# Tuning a minibinder against a bacterial DUF2853 protein

The target is a bacterial DUF2853 family protein: MSAFADVIEKSLEQLSSVGVSADEALLTAVAKGLGPSIYNTDSSLVAASDSEELDRVKTNFLIGKLGLADGPELDAAIAETVATLKGVNRKLRVVFYYLLVKKFGKEAIYA

The starting minibinder is: MKLTKEQAEEVKKIIEELFPGFENIEVKPSENPEEEGYFQYEGKTWDGPAVLYASEDGKLFFRLENSDTIYEIED

This is the structural model for those sequences.
């Protein structure tokens, strides 16, 4: 099983554990977009308690990649994603970004 | 490993195939003066600007541009 397939499998398992039935095509696109970071044990995780990391997700991904305007709804979406993954100690970056794409209906960017 | 610029451009093509989300890649000489003849690959990921480089034994590494933390790209 390839390293990419392992990432997808683990991401699907994590989404299932929080009750989400993932769109595999979208999940695959998200994983490809994250590039090399998904292939390292530490960089593949999101530290939900690290406000500077969450601010980078907002600035680089939500605003920079998804084209969203800065505003309180971006912070709210990040907080909701953290809450969705509350019971998951090792929050996968692929899963975190997938949930954000779904929250803002930005699937078309990756189609 | 030490490369010519032409060889470094061939490595860039491999990186583009391995990491399609690593975009706008520029091939540049390594910023480490002890690595004369080495190259680094500057581009953007969804996490922001990043730098990739290869070690002498063919392993790949990356860091975000605003970070000193270097991550090995695991097989």
């Amino acid at each position: 099983m390839s390293a990419f397939a392992d990432v997808i499998e683990k991401s699907l398992e994590q989404l299932s554990s929080v009750g989400v039935s993932a769109d595999e095509a979208l999940l695959t696109a998200v994983a490809k977009g994250l590039g090399p970071s998904i292939y390292n044990t530490d960089s593949s995780l999101v530290a939900a308690s690290d406000s500077e990391e969450l601010d980078r997700v907002k600035t680089n991904f939500l605003i920079g990649k998804l084209g969203l305007a800065d505003g309180p709804e971006l912070d709210a979406a990040i907080a909701e994603t953290v809450a969705t993954l509350k019971g998951v100690n090792r929050k996968l970056r692929v899963v975190f970004y997938y949930l954000l794409v779904k929250k803002f209906g930005k699937e078309a960017i990756y189609a | 490993m030490k490369l010519t610029k032409e060889q470094a451009e061939e490595v860039k093509k491999i990186i583009e195939e391995l990491f399609p989300g690593f975009e706008n890649i520029e091939v540049k000489p390594s910023e480490n003066p002890e690595e004369e003849g080495y190259f680094q690959y500057e581009g953007k990921t969804w996490d922001g600007p990043a730098v990739l480089y290869a070690s002498e034994d063919g392993k790949l590494f990356f860091r975000l541009e605003n970070s000193d933390t270097i991550y090995e790209i695991e097989d």

Every structure and binding outcome here is a computer prediction, not a measurement.

## 1. P20E and I73S

Do P20E and I73S weaken or strengthen predicted binding? In the starting design, our first parent, Pro20 rests against target Lys32, and Ile73 against target Pro36 and Tyr39.

They weaken it sharply, and the model cannot place the mutant reliably. Trading nonpolar contacts for polar side chains may be the cause, though neither mutation is tested alone.

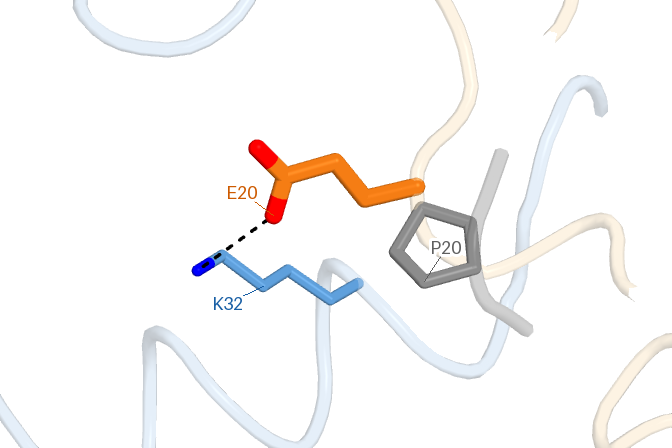
P20E beside target Lys32, with the old side chain gray, the new one orange and the target blue. Here and below, any dashes link polar atoms that lie close in one sampled model; the text follows the consensus of the predictions, so the two can differ.

## 2. L18D, T45D and Y71F

Could L18D, T45D and Y71F give the binder a tighter hold? Its Leu18 has no consistent contact, Thr45 grazes target Leu34 and Pro36, and Tyr71 lies against target Asn40, Asp42 and Ser43.

No, the predicted hold is far looser, with no dependable binding geometry. The added negative charges, the missing hydroxyl or both could be responsible.

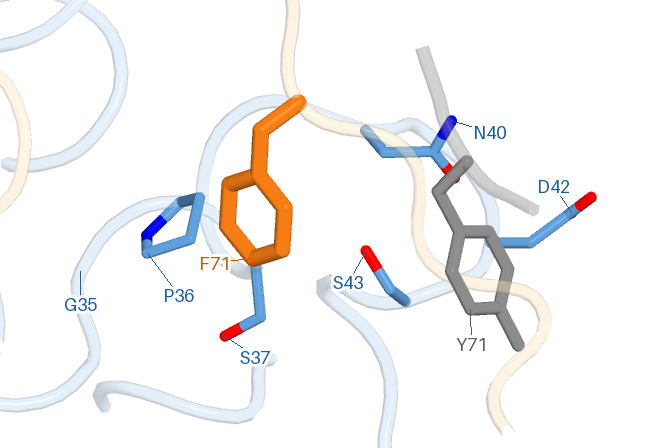
Y71F overlaid on the parent's pose, near target Pro36, Asn40, Asp42 and Ser43.

## 3. Y71F and E72H

If Y71F and E72H were the only differences from the parent, would binding remain the same? Binder Tyr71 covers target Asn40, Asp42 and Ser43, while binder Glu72 has a backbone hydrogen bond with Asn40.

No, it is predicted to decrease, and the binder's placement becomes uncertain. Phenylalanine lacks a hydroxyl that plausibly suits this polar target loop, but E72H may also contribute.

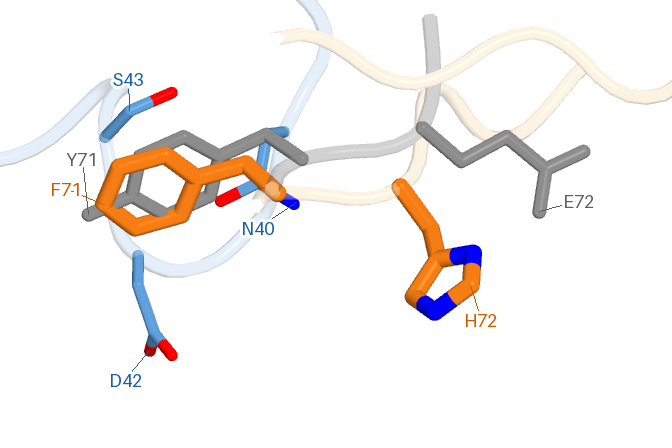
Y71F and E72H beside target Asn40, Asp42 and Ser43.

## 4. D47Y and G48L

Are D47Y and G48L likely to make the binder stickier? Its loop residue Asp47 forms hydrogen bonds with target Ser37 and Tyr97, a backbone hydrogen bond with Asn60 and a salt bridge with Arg93. Binder Gly48 brushes target Asn60.

No, the model predicts a much less sticky binder and finds no convincing complex. Bulky replacements probably fit this polar site poorly, and losing glycine may strain the loop.

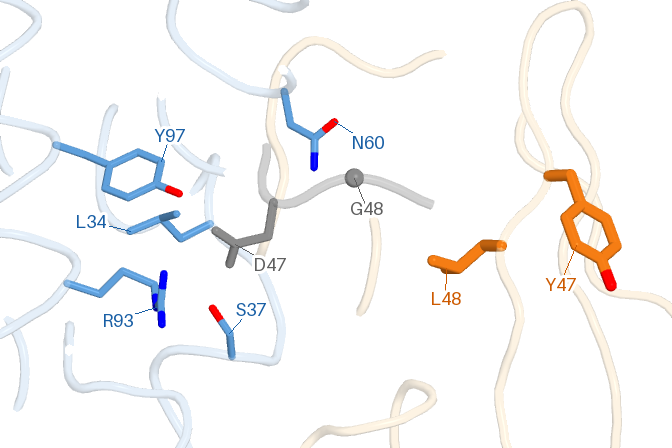
D47Y and G48L overlaid on the parent's pose, near target Ser37, Asn60, Arg93 and Tyr97.

## 5. Y71S and I73M

Is the Y71S and I73M mutant a weaker or stronger partner? The parent's Tyr71 meets target Asn40, Asp42 and Ser43, and its Ile73 meets target Pro36 and Tyr39.

Much weaker, the prediction suggests, with no settled placement. Serine cannot cover the surface that a ring does, and flexible methionine may fit less snugly than branched isoleucine.

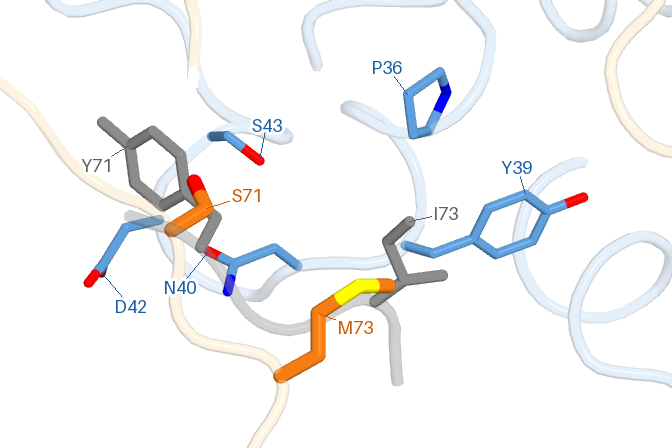
Y71S and I73M overlaid on the parent's pose, near target Pro36, Tyr39, Asn40, Asp42 and Ser43.

## 6. D47N

Where does D47N belong: stronger binder, weaker binder or no change? It neutralizes the binder aspartate that engages target Ser37, Asn60, Arg93 and Tyr97.

It is a far weaker predicted binder, with no trustworthy pose, so the starting design is still the parent. Asparagine is almost the same size as aspartate, which suggests that the carboxylate matters, through its charge or the hydrogen bonds it accepts.

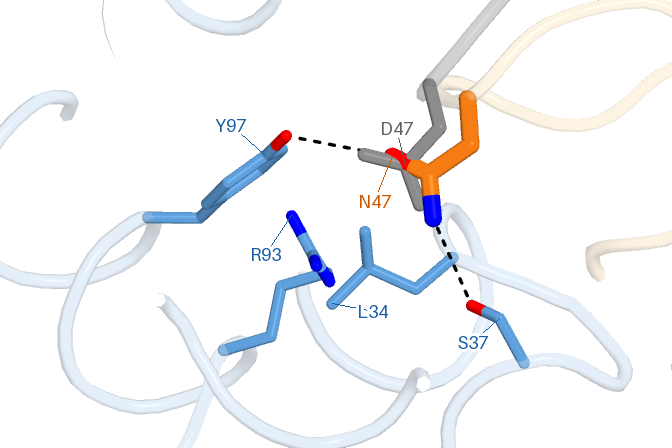
D47N among target Leu34, Ser37, Arg93 and Tyr97.

## 7. W46S

Does W46S weaken or strengthen binding? The binder's loop residue Trp46 spreads across target Val30, Gly33, Leu34, Phe61, Lys65 and Tyr110.

It greatly strengthens predicted binding, and this mutant becomes the parent. Ser46 hydrogen-bonds to the backbone of target Gly33 through both its backbone and its side chain, and touches target Leu34, Phe61 and Tyr97. Binder Asp47 now rests on Tyr97 too. Despite its broad contacts, tryptophan may have kept the loop from seating closely.

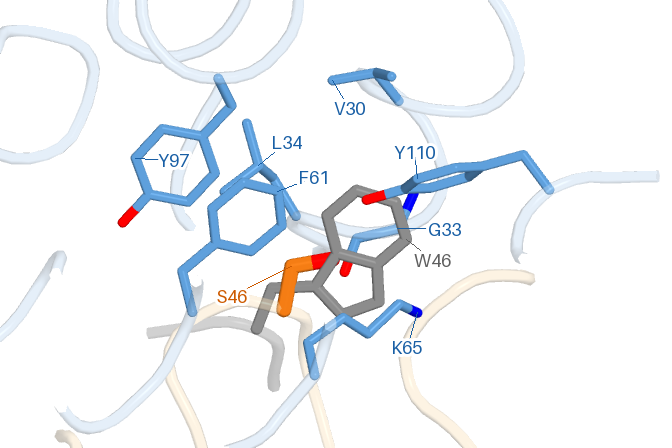
W46S among target Gly33, Leu34, Phe61, Lys65, Tyr97 and Tyr110.

## 8. F62I and L64F

Could F62I and L64F tighten the hold? On the binder's fourth strand, Phe62 sits against target Pro36 and Ser37, while Leu64 makes no regular contact.

No, the modelled hold is much looser. Ile62 reaches only target Pro36, Phe64 picks up target Ser37, and binder Glu74 loses contacts with target Asn40 and Thr41. A ring at 64 apparently cannot replace one at 62, although the mutations' effects are not separated.

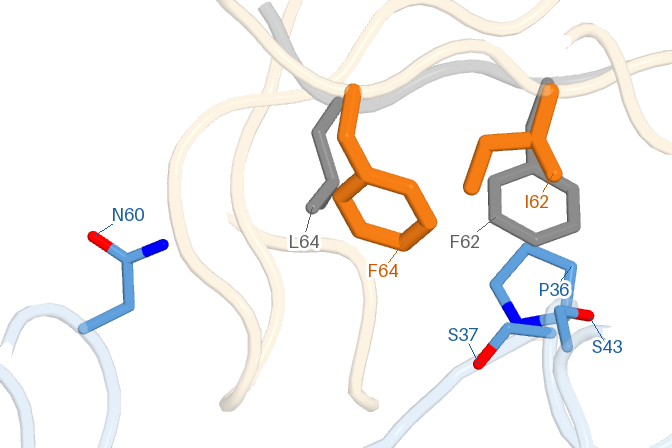
F62I and L64F near target Pro36, Ser37, Ser43 and Asn60.

## 9. E72I

With E72I as the only difference, would binding stay the same? The parent's Glu72 meets target Asn40 through a backbone hydrogen bond.

No, it is expected to decrease. Ile72 keeps that bond, so the contacts do not explain the loss. A branched, greasy side chain may simply suit this loop less well.

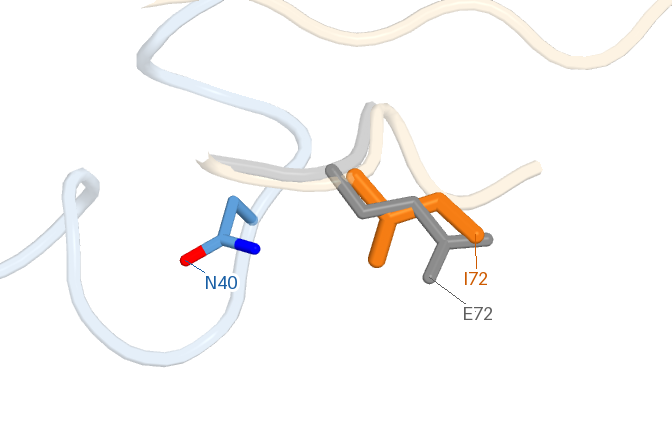
E72I beside target Asn40.

## 10. L64Y

Is L64Y likely to make the binder stickier? It puts a polar aromatic side chain where the binder's Leu64 has no lasting target contact.

No, predicted stickiness is about unchanged, and the parent stays. Tyr64 only skims target Ser37, probably too lightly to help. Binder Ser46 loses target Tyr97 and binder Asp47 loses its salt bridge to target Arg93, hinting that the bridge is not the aspartate's whole value.

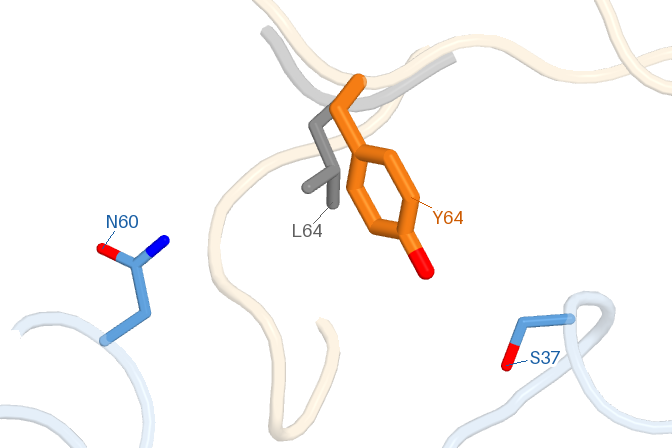
L64Y near target Ser37 and Asn60.

## 11. E74D and D75R

Is the E74D and D75R mutant a weaker or stronger partner? At the binder's tail, Glu74 pairs backbones with target Tyr39 and hydrogen-bonds to target Asn40 and Thr41. The terminal Asp75 has no stable contact.

Stronger, by prediction, and both mutations join the parent. Asp74 keeps only the backbone bond, while Arg75 lies against target Tyr39 and hydrogen-bonds to it. Arginine's long, flat-tipped side chain suits aromatic rings, which may outweigh the lost contacts, but the gain belongs to the pair.

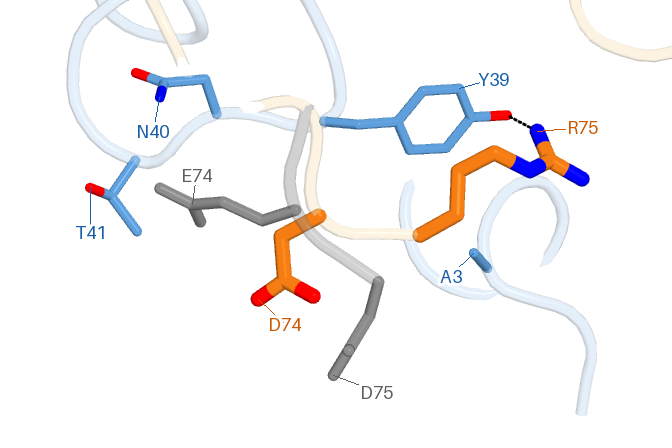
E74D and D75R near target Ala3, Tyr39, Asn40 and Thr41.

## 12. E35F, A50E and L64Y

Which bin fits E35F, A50E and L64Y together: stronger, weaker or no change? The binder's Glu35 sits in a loop and its Ala50 and Leu64 on strands, all without persistent target contacts.

The prediction is a stronger binder, and all three are carried forward. Tyr64 now leans on target Arg56, Glu50 grazes target Pro36, and Phe35 finds no steady partner. Binder Thr45 gains target Leu34, while some contacts fade, including the salt bridge to target Arg93. Tyrosine against arginine is favorable chemistry, but L64Y alone was neutral in an earlier parent, so any benefit from it seems to depend on context.

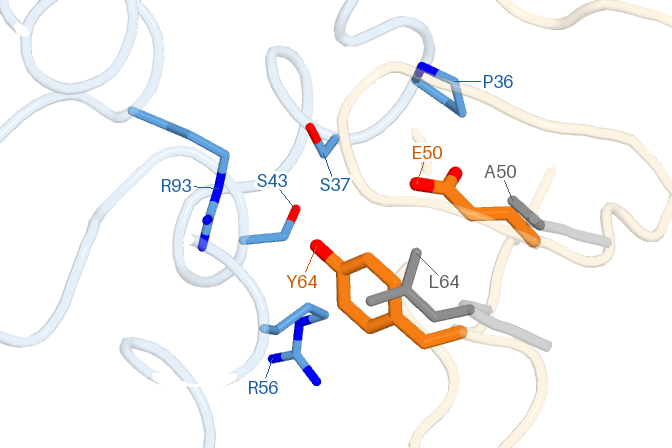
L64Y and A50E near target Pro36, Ser37, Arg56 and Arg93.

## 13. G21Y and Y64N

Do G21Y and Y64N weaken or strengthen binding? The binder's loop residue Gly21 shares a backbone hydrogen bond with target Lys32, and its Tyr64 contacts target Arg56.

They weaken it in the model. Tyr21 touches target Lys32 but forfeits the hydrogen bond, and Asn64 merely brushes target Asn60. Losing either glycine's backbone freedom or the ring at 64 could account for this.

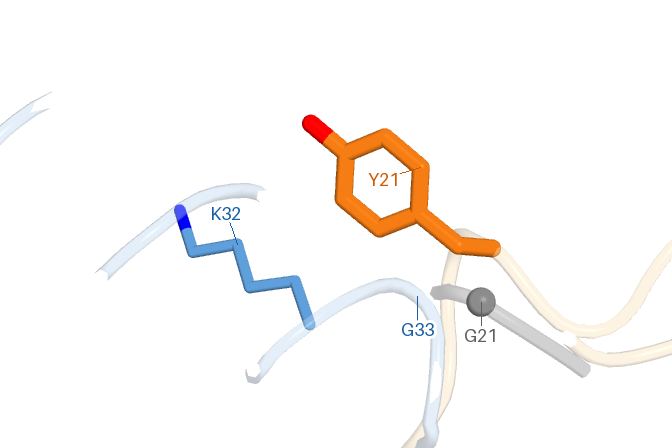
G21Y beside target Lys32 and Gly33.

## 14. D47N, Y64W and R75K

Could D47N, Y64W and R75K give a tighter hold? In the parent, Asp47 engages target Asn60 and Tyr97, Tyr64 meets target Arg56, and Arg75 holds target Tyr39.

No, the computed hold is far looser, and the binder shifts. Asn47 moves to target Gly33 and Lys65, Trp64 to target Ser37, Ser43 and Arg93, and Lys75 touches target Ala3 and Tyr39. Binder Gly21 and Ser46 lose their backbone pairings. D47N is a likely contributor, given its earlier effect alone.

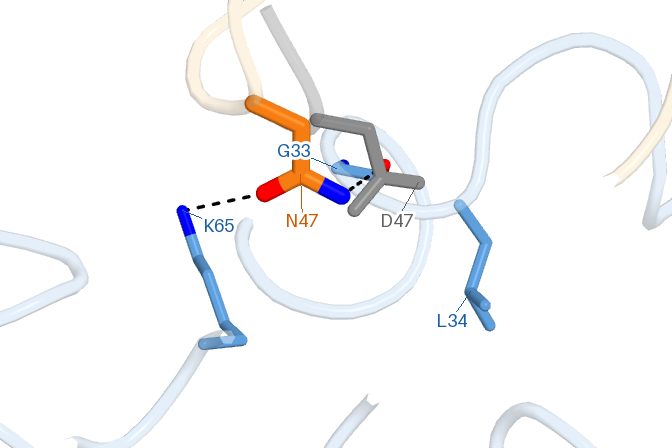
D47N near target Gly33, Leu34 and Lys65, with the parent overlaid on the new pose.

## 15. D47A and Y71K

If only D47A and Y71K distinguished mutant from parent, would binding be the same? Binder Asp47 bonds to target Asn60 and Tyr97, and binder Tyr71 spans target Asn40, Asp42 and Ser43.

No, predicted binding falls steeply. Ala47 keeps the backbone bond with target Asn60 but loses Tyr97, and Lys71 reaches only target Asn40. Both sites probably suffer, and new contacts elsewhere do not compensate.

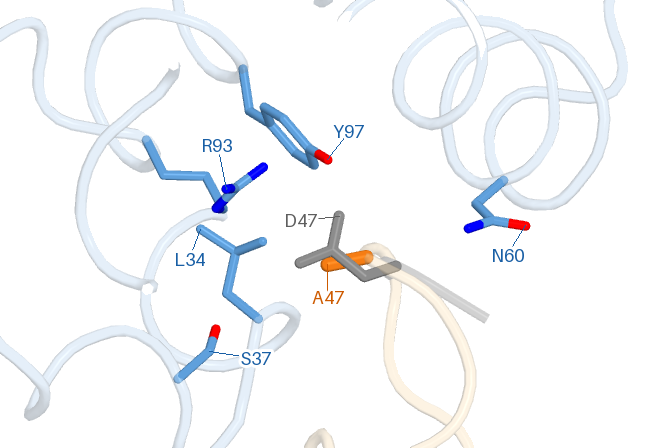
D47A among target Ser37, Asn60, Arg93 and Tyr97.

## 16. Y71L

Is Y71L likely to make the binder stickier? It swaps in leucine for the ring lying across target Asn40, Asp42 and Ser43.

No, the mutant is expected to be far less sticky. Leu71 retains only target Asn40. Elsewhere, binder Leu18 picks up target Tyr39, while binder Gly21 and Ser46 lose their backbone pairings. Tyrosine's reach and polar tip seem to help seat the whole interface.

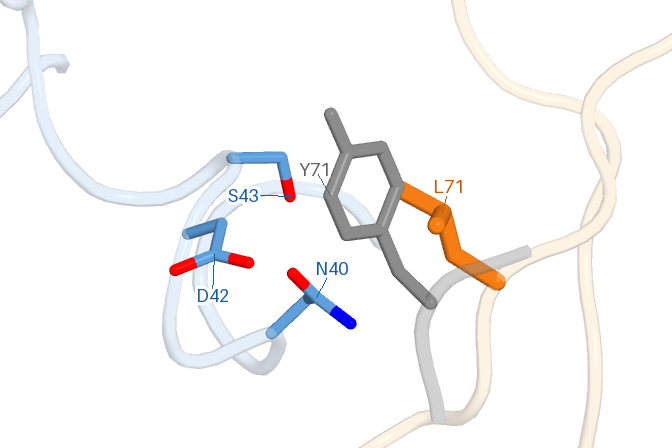
Y71L beside target Asn40, Asp42 and Ser43.

## 17. D47S and F62Q

Is the D47S and F62Q mutant a weaker or stronger partner? The parent's Asp47 contacts target Asn60 and Tyr97, and its Phe62 covers target Pro36, Ser37 and Ser43.

Far weaker, according to the model. Ser47 keeps both neighbors but loses the hydrogen bond to target Tyr97, and Gln62 touches only target Pro36. Serine may be a poor stand-in for a carboxylate, and glutamine lacks a ring's broad face.

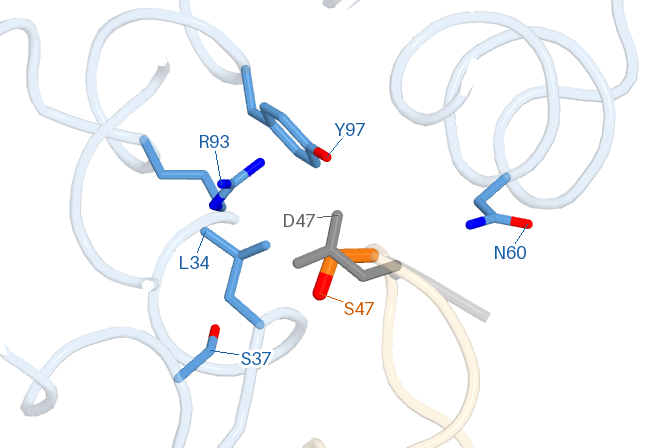
D47S among target Leu34, Ser37, Asn60, Arg93 and Tyr97.

## 18. T45N

How should T45N be sorted: stronger, weaker or no change? The binder's Thr45, just before Ser46 in the loop, nestles against target Leu34.

It is a much weaker predicted binder. The pose moves, Asn45 lands on target Gly33, and binder Ser46 loses its hydrogen bonds to that glycine. Binder Gly21 also lets go of target Lys32. Threonine's branch and methyl group may brace the loop against the target's leucine.

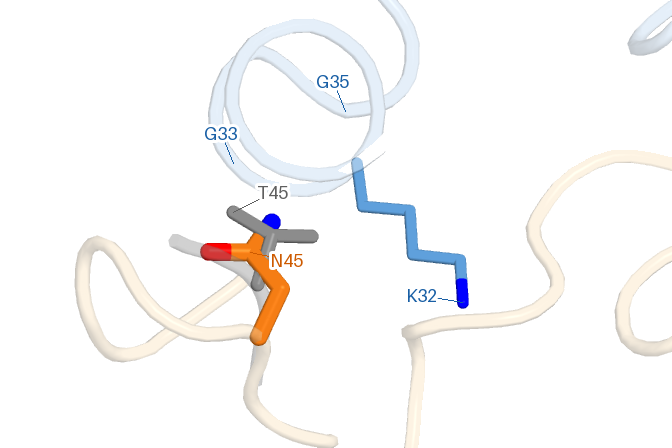
T45N near target Lys32, Gly33 and Gly35, with the parent overlaid on the new pose.

## 19. D74P

Does D74P weaken or strengthen binding? The binder's Asp74 contributes a backbone hydrogen bond with target Tyr39.

Neither: predicted binding is about steady, and the parent is kept. Pro74, which has no amide hydrogen, loses the bond and rests against target Tyr39, while binder Arg75 stops packing there. Binder Asp47 regains its salt bridge to target Arg93, so gains and losses may cancel.

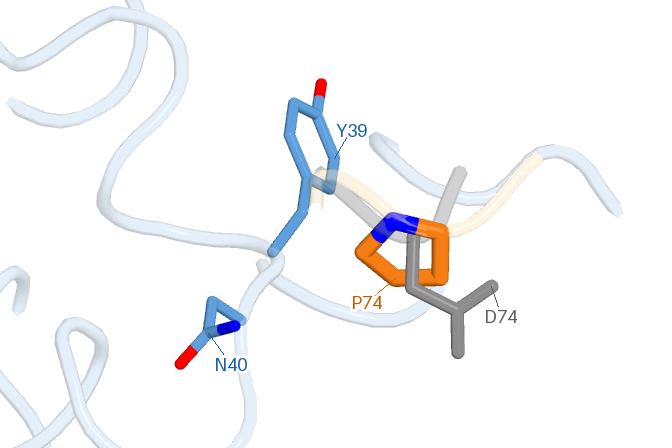
D74P beside target Tyr39 and Asn40.

## What this target wants from a binder

The best design is mutant 12, which carries E35F, W46S, A50E, L64Y, E74D and D75R and is predicted to bind far better than the start.

Its sequence is: MKLTKEQAEEVKKIIEELFPGFENIEVKPSENPEFEGYFQYEGKTSDGPEVLYASEDGKLFFRYENSDTIYEIDR

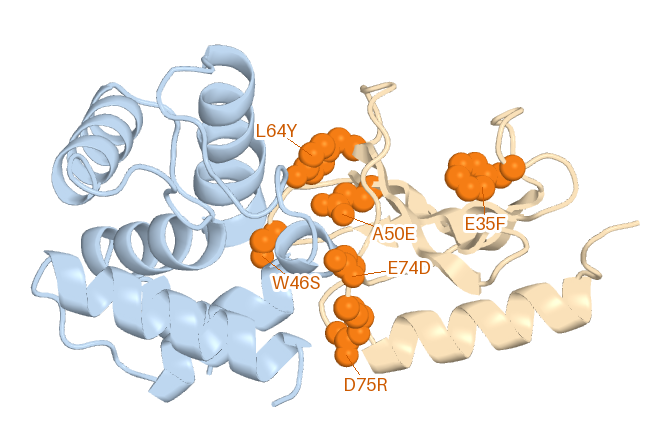
The final complex, with the target pale blue, the binder pale orange and side chains that differ from the start as orange spheres.

The predictions favor a compact binder loop at positions 45 to 47. Threonine at 45 meets target Leu34, serine at 46 bonds to the backbone of target Gly33, and aspartate at 47 engages target Asn60 and Tyr97. Asparagine at 45, tryptophan at 46 and every mutant lacking Asp47 fare much worse.

They also favor broad side chains over the target's stretch from Pro36 to Ser43. Binder Phe19, Phe62 and Ile73 gather around the proline, while binder Tyr71 covers the polar loop that follows. Every mutant replacing Phe62, Tyr71 or Ile73 loses ground, though only Tyr71 is changed alone.

Elsewhere on the binder, the model prefers designs with glycine at 21 against target Lys32, tyrosine at 64 against target Arg56 and arginine at 75 against target Tyr39, all on the evidence of combined mutations. Position 74 tolerates proline, whereas 72 prefers glutamate to isoleucine. Above all, the predictions advise against crowding position 46, neutralizing position 47 or removing the tyrosine at 71.